This site on odorant binding protein 3 from Cucujiformia asks a binder to cover a largely helical patch of methionine, leucine, alanine and valine while accommodating the lysines and glutamines around it. Nonpolar surface has to be buried without leaving those polar groups short of water or a partner. All structures and outcomes here were computed, and none is an experimental finding.

Target sequence: MATGKVFVYFFVVLFLSEQSVSRMTEKQLAAAVKLVRNMCLSKEKAKLEEVDKMHEGNWDIDHKTQCYMWCVLSQYKLIGKPNHFDRESANIQVDTLLPESMHDYVVGCLDKCENAATNFDDKCVAAYEYAKCLYFCNPKEYFLP

Starting minibinder, 63 residues: NMDWGFTPKSEEDRQEQLRVFLSLRELGQATSAADGGTPKPKNFFDNEMMEAIRKTIEELEAM

This is the structural model for those sequences.
Amino acid sequence: MATGKVFVYFFVVLFLSEQSVSRMTEKQLAAAVKLVRNMCLSKEKAKLEEVDKMHEGNWDIDHKTQCYMWCVLSQYKLIGKPNHFDRESANIQVDTLLPESMHDYVVGCLDKCENAATNFDDKCVAAYEYAKCLYFCNPKEYFLP
Amino acid sequence: NMDWGFTPKSEEDRQEQLRVFLSLRELGQATSAADGGTPKPKNFFDNEMMEAIRKTIEELEAM
């Protein structure tokens, strides 16, 4: 009798705890951002100096760095159909990966920017237009590498 | 190291970075298990990302 009650309580606690632990911590997110940056710098042969320009608010960048932004958005699964923003996937990443403290501002910027691209002939230009919109939506909270 | 790495400032820093990347690997494995054990196209923790995490752990362990 007593052992069965404790056993049932234990499984219920474990089940609830398992459902609550799916999101990245801030430290995990910082590590993931660094990984994506390093992967995409290497893949697109982009220069860190050009990437740093964007973080300083200067989006007059070269085409290789626009392709770097395509690589970044692709790693975050934000680009779906050829060169189009994938809002369904973006919602999944927010709901499952990002810390809750970031949800309101990220969703607001996704709402503003999901249709920012107008030129889909060049995947790099489309990605650049999306990323630029996301940056200027909230420069202080922009966390893409 | 522009590809995968970063240089720890101390042994304590190396152990903390290793702890973080190990926990990131566990999260990626749990996410794949919830998706039925195979990474889906919309999963951030795809095969390429999991390999990058693995390589970073190996690099930290080798120091």
């Amino acid at each position: 009798m007593a052992t069965g009650k404790v056993f049932v309580y234990f499984f219920v606690v474990l089940f609830l705890s398992e459902q609550s632990v799916s999101r990245m911590t801030e430290k995990q997110l910082a590590a993931a951002v660094k990984l994506v940056r390093n992967m995409c710098l290497s893949k697109e042969k982009a220069k860190l100096e050009e990437v740093d320009k964007m973080h300083e608010g200067n989006w007059d960048i070269d085409h290789k760095t626009q392709c770097y932004m395509w690589c970044v958005l692709s790693q975050y699964k934000l680009i779906g159909k050829p060169n189009h923003f994938d809002r369904e996937s973006a919602n999944i990443q927010v709901d499952t990966l990002l810390p809750e403290s970031m949800h309101d501002y990220v969703v607001g910027c996704l709402d503003k920017c999901e249709n920012a691209a107008t030129n889909f002939d060049d995947k790099c230009v489309a990605a650049y237009e999306y990323a630029k919109c996301l940056y200027f939506c909230n420069p202080k909270e922009y966390f893409l590498p | 190291n522009m590809d995968w790495g970063f240089t720890p400032k101390s042994e304590e820093d190396r152990q903390e970075q290793l702890r973080v990347f190990l926990s990131l690997r566990e999260l990626g494995q749990a996410t794949s298990a919830a998706d039925g054990g195979t990474p889906k196209p919309k999963n951030f923790f795809d095969n390429e990302m999991m390999e990058a995490i693995r390589k970073t752990i190996e690099e930290l362990e080798a120091m």

Each variant was made from and compared with the template, meaning the best design up to that point.

## Variant 1: positions 1, 24 and 49

The binder was altered by N1→H, L24→W and M49→F, and its predicted grip on the target was greatly loosened. Binder L24 had rested against target Q28 and A32, and binder M49 against target L35 and M39, while binder N1 had no lasting partner. The variant could not be placed reliably, so its contacts are unknown. The larger rings may have crowded the interface, but no single swap can be blamed, and all were dropped.

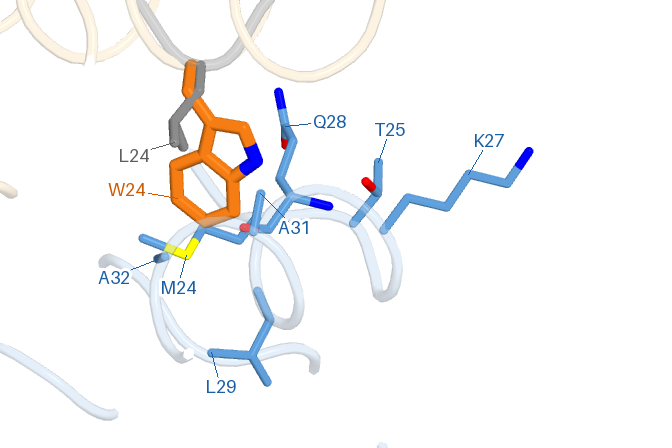
L24→W overlaid on the template's pose near target M24, Q28, A31 and A32, with the old side chain gray, the new one orange and target residues blue. In every panel, a dashed line is a polar contact in that particular model; the discussion ignores those that don't recur across predictions.

## Variant 2: position 16

With E16→N, the binder was predicted to grip the target worse. Binder E16, in the first helix, had formed a salt bridge with target K27. The neutral asparagine found no regular partner, and the pose shifted. Losing the charge pair was the likely cost, and the template kept its glutamate.

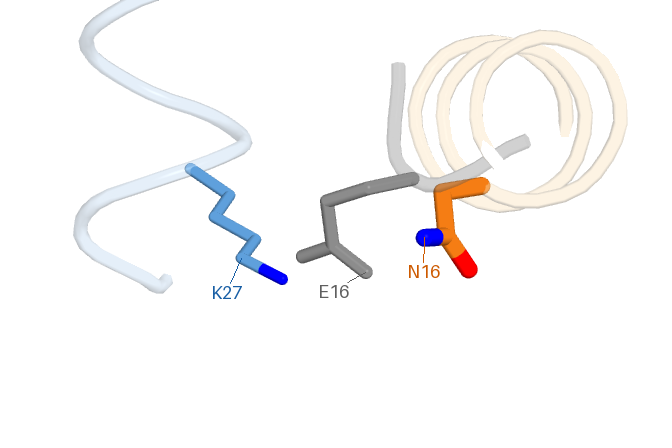
E16→N beside target K27.

## Variant 3: position 31

The modelled grip of the T31→K variant tightened. Threonine at this first-helix position had made no consistent contact, whereas lysine donated a hydrogen bond to the backbone of target T96. Its length probably brought a donor to a carbonyl that threonine could not reach. Binder F6 also gained contact with target L35, and this variant became the template.

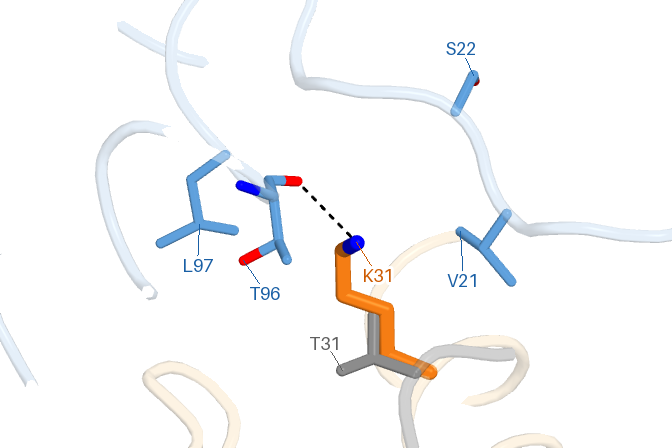
T31→K with target V21, S22, T96 and L97.

## Variant 4: position 5

The swap G5→T left the predicted grip about as it was. Binder G5, in a loop, had made a backbone hydrogen bond to target K34, which the threonine only grazed. The added side chain seemed to offer little, and it was not adopted here.

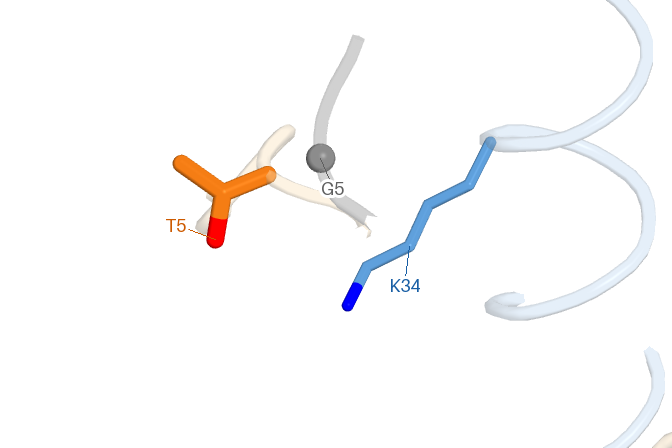
G5→T beside target K34.

## Variant 5: position 22

With L22→R, the binder was expected to grip about the same. Neither residue engaged the target from this spot on the first helix, which may explain why trading a hydrocarbon for a charge mattered so little. The template stood.

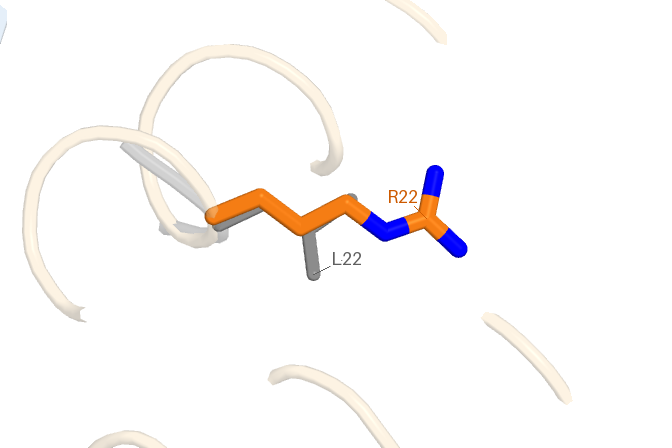
L22→R, with no target residue near enough to draw.

## Variant 6: position 21

The computed grip of the F21→L variant tightened. The phenylalanine, on the first helix, had lain against target A31 and L35, and the smaller leucine only brushed them. Meanwhile binder W4 gained contact with target H55, binder F6 with target A31, and binder V20 with target Q28, although a salt bridge and a nonpolar contact were lost elsewhere. Removing the ring may have let other side chains settle closer. This became the template.

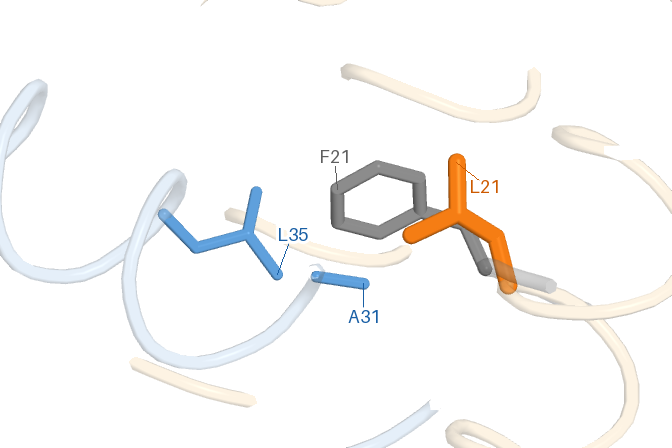
F21→L with target A31 and L35.

## Variant 7: positions 44, 46 and 52

The binder received F44→D, D46→E and A52→L, which sharply loosened its predicted grip. From the loop between the helices, binder F44 had nestled among target A32, V36, Q75, Y76 and L97, while binder D46 had hydrogen-bonded to target Q75 and paired with target K77. Neither replacement held a contact. Binder L52, on the second helix, reached target L35 and N38 as well as M39.

A carboxylate is costly to bury among nonpolar groups, which makes F44→D the main suspect, though it was not tried alone. None of the swaps was kept.

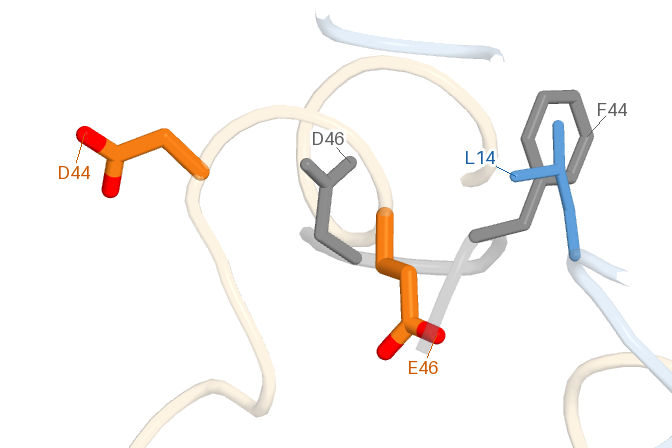
F44→D and D46→E, with the old binder overlaid on the new pose and target L14 drawn.

## Variant 8: position 16

With E16→P, the binder gripped worse in the prediction. The salt bridge to target K27 disappeared, as did hydrogen bonds elsewhere to target K34 and Q75. Proline may also have strained the helix, but the defect it shared with asparagine was the missing negative charge. Glutamate stayed.

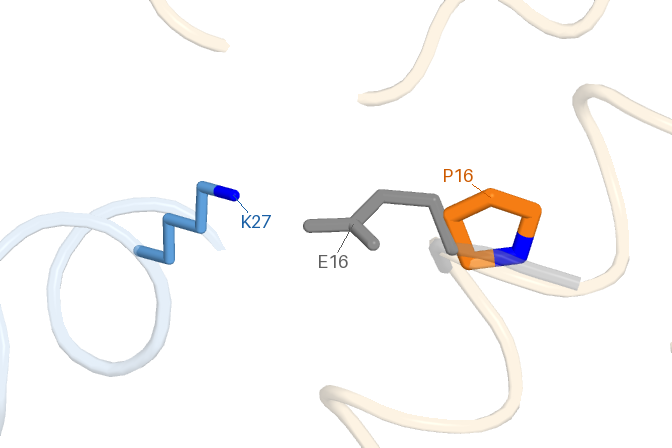
E16→P beside target K27.

## Variant 9: position 22

The predicted grip of the L22→R variant, now built on the template carrying F21→L, neither tightened nor loosened. Again neither side chain had a stable partner on the target. Binder K42 regained a salt bridge with target E88 to no evident benefit, and leucine was retained.

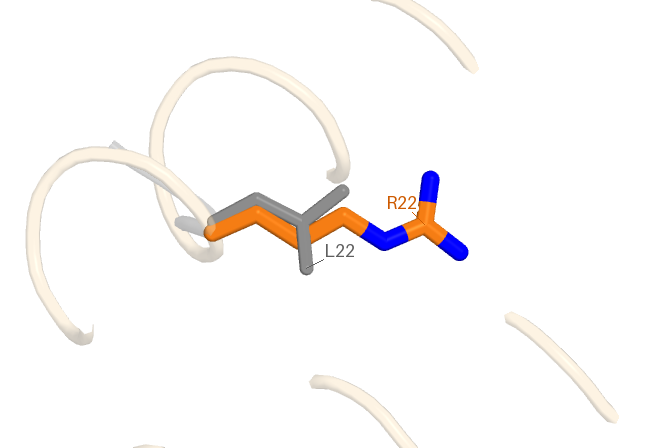
L22→R, with no target residue within drawing range.

## Variant 10: positions 5, 32 and 46

The binder was altered by G5→T, S32→I and D46→T, and its modelled grip was thereby tightened. Binder T5 preserved the backbone hydrogen bond to target K34, and binder position 32, on the first helix, had no persistent contact before or after. Binder T46 only skimmed target K77, giving up the aspartate's salt bridge to it and the hydrogen bond to target Q75. Binder L27 gained contact with target S22.

These contacts do not explain the gain. G5→T alone had been neutral on an earlier template, but that does not settle which swap helped. All three were carried forward.

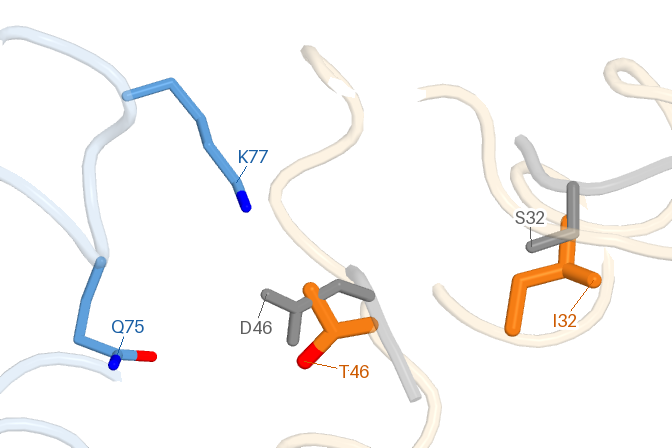
D46→T and S32→I, with target Q75 and K77.

## Variant 11: position 56

With T56→K, the binder was predicted to hold the target about as well as before. Both side chains made only glancing contact with target L35 from the second helix. Unlike the lysine at binder position 31, this one found no hydrogen-bond partner on the target, and it was set aside.

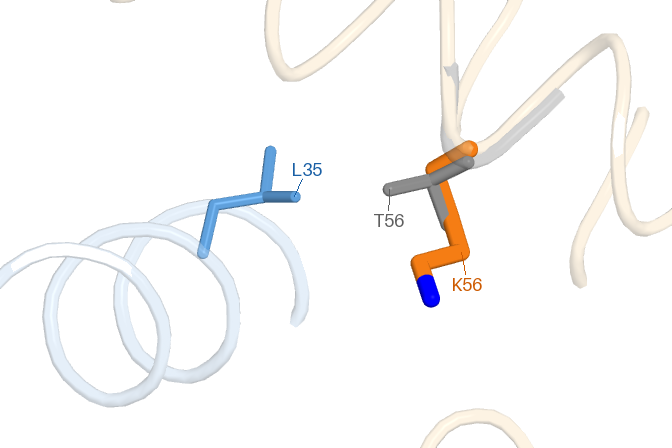
T56→K near target L35.

## Variant 12: positions 6, 42 and 45

The computed grip of the variant with F6→I, K42→E and F45→V loosened greatly. All three swaps lay in loops. Binder F6 had covered target A31, K34 and L35, while isoleucine scarcely reached target N38. Binder K42 had formed a salt bridge with target D86, which glutamate lost, though the backbone hydrogen bond to target Q93 survived. Binder F45 had leaned on target L97, and valine did not.

Shrinking the two rings and reversing the charge could each have contributed. The template was unchanged.

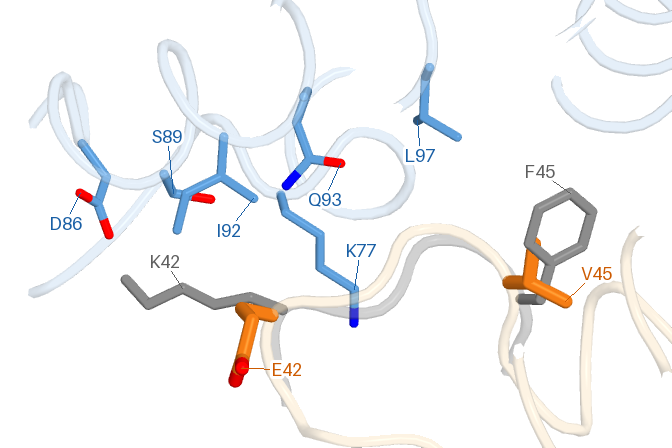
K42→E and F45→V with target K77, D86, S89, I92, Q93 and L97.

## Variant 13: position 44

The swap F44→L kept the predicted grip roughly as it was. The phenylalanine had touched target M24, A32, V36, Q75, Y76 and L97. Leucine retained the last two and added target K77 and Q93. A sizeable nonpolar side chain therefore appeared sufficient without a ring, but phenylalanine remained in the template.

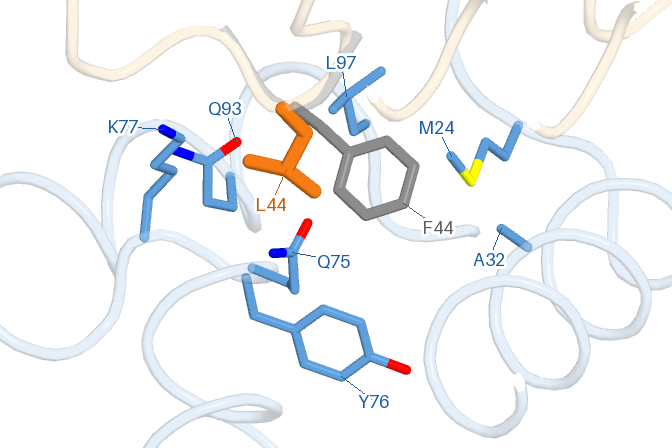
F44→L among target M24, A32, Q75, Y76, K77, Q93 and L97.

## Variant 14: position 52

With A52→L, the modelled binder gripped about the same. Alanine had met target M39, and leucine extended to target L35 as well. The extra contact brought no clear advantage, so the swap was left out. Its tolerance here suggests that the loop swaps accounted for the loss in variant 7.

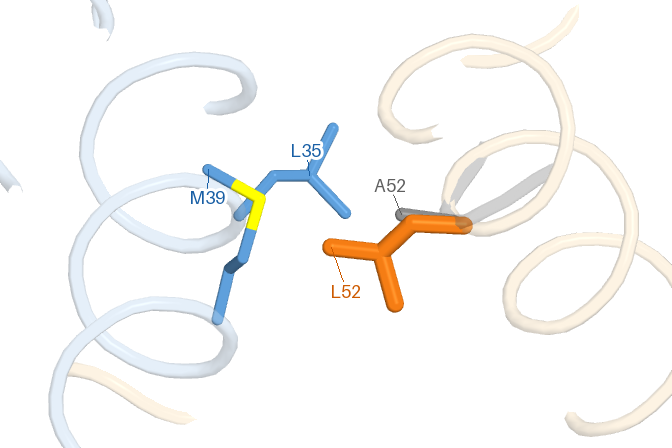
A52→L with target L35 and M39.

## Variant 15: position 48

The expected grip of the E48→F variant neither tightened nor loosened. Binder E48, on the second helix, had lain along target M39 and formed a salt bridge with target K43, whereas phenylalanine met only target M39, and lightly. Either that bridge was worth little, or new contacts from binder F44 and M49 to target Q75 made up for it. Glutamate was kept.

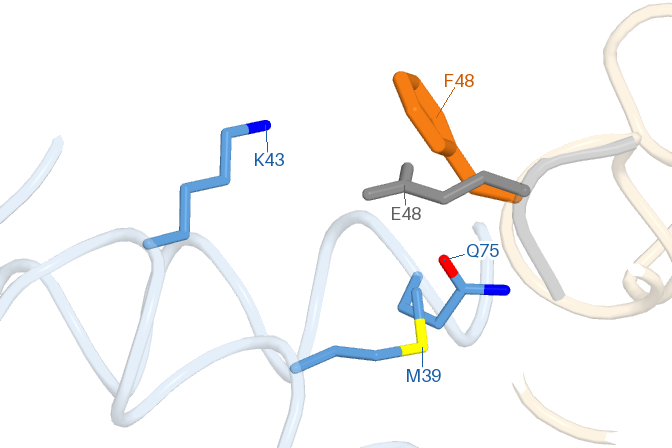
E48→F with target M39, K43 and Q75.

## Variant 16: positions 27, 44 and 46

The binder was altered by L27→W, F44→H and T46→W, and its predicted grip became far looser. On the first helix, binder L27 had contacted target S22 and M24. Tryptophan there spread over target V21, R23, M24 and L97 and hydrogen-bonded to the backbone of target S22, while binder W46 also reached target M24. However, binder H44 left the phenylalanine's nonpolar site and merely grazed target K77, and binder K31 lost its hydrogen bonds to the backbone of target S22 and T96.

The more polar histidine, crowding by the tryptophans, or both may have been responsible. The swaps were discarded.

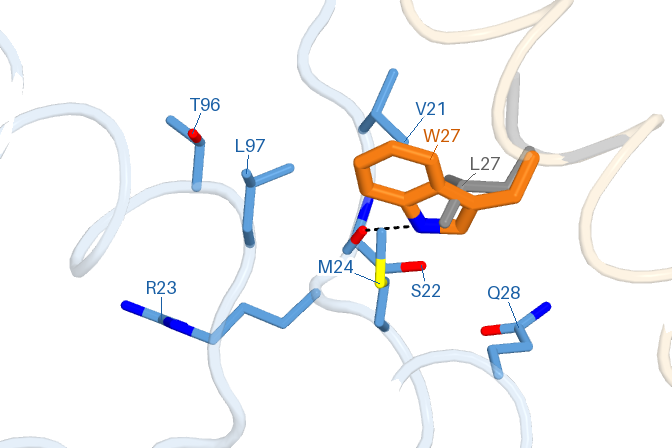
L27→W with target V21, S22, R23, M24, Q28, T96 and L97.

## Variant 17: position 16

With E16→D, the binder was predicted to grip about the same. The shorter aspartate still paired with target K27, and binder R19 no longer sat close to that like-charged lysine. Set beside asparagine and proline, this suggests that charge mattered more than length here. The template was retained.

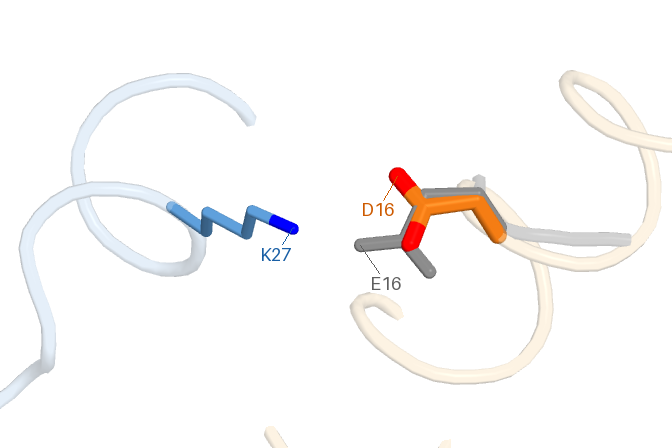
E16→D beside target K27.

## The resulting design

The best design overall was variant 10, carrying G5→T, F21→L, T31→K, S32→I and D46→T. Its predicted grip was far better than that of the starting design.

Final sequence: NMDWTFTPKSEEDRQEQLRVLLSLRELGQAKIAADGGTPKPKNFFTNEMMEAIRKTIEELEAM

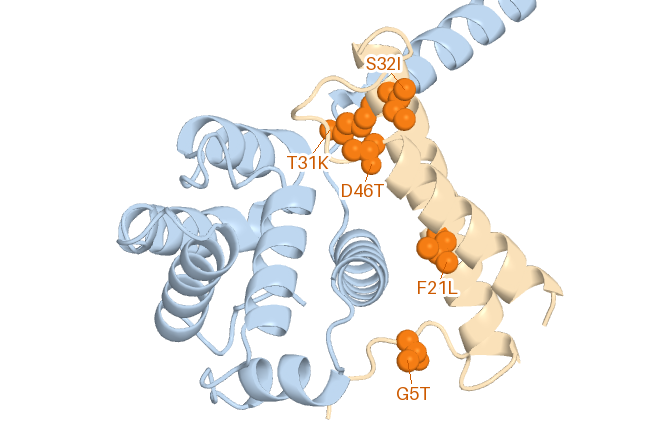
The whole final complex, with the target pale blue, the binder pale orange and side chains that differ from the start as orange spheres.

## What this target wants from a binder

The predictions favor a nonpolar core to the interface. Binder position 44 suited phenylalanine or leucine against target Y76 and L97. Around it, binder F6, L24, L27, F45 and M49 covered target M24, A31, A32, L35, M39 and L97. Those five were changed only in combinations, so their individual importance is uncertain. At binder position 21, leucine was preferred to the bulkier phenylalanine.

Among polar contacts, the predictions favor glutamate or aspartate at binder position 16 for target K27, and lysine at binder position 31 for the backbone of target S22 and T96. The best design also paired binder K42 with target D86. The salt bridges from binder positions 46 and 48 appeared dispensable, and binder positions 5, 22, 52 and 56 tolerated the swaps tried.

The most direct warning is against removing the negative charge at binder position 16. With less certainty about the cause, the combined swaps also argue against a polar or charged residue at binder position 44, against bulky rings at binder positions 24, 27, 46 and 49, and against shrinking binder F6 and F45 while reversing the charge of binder K42.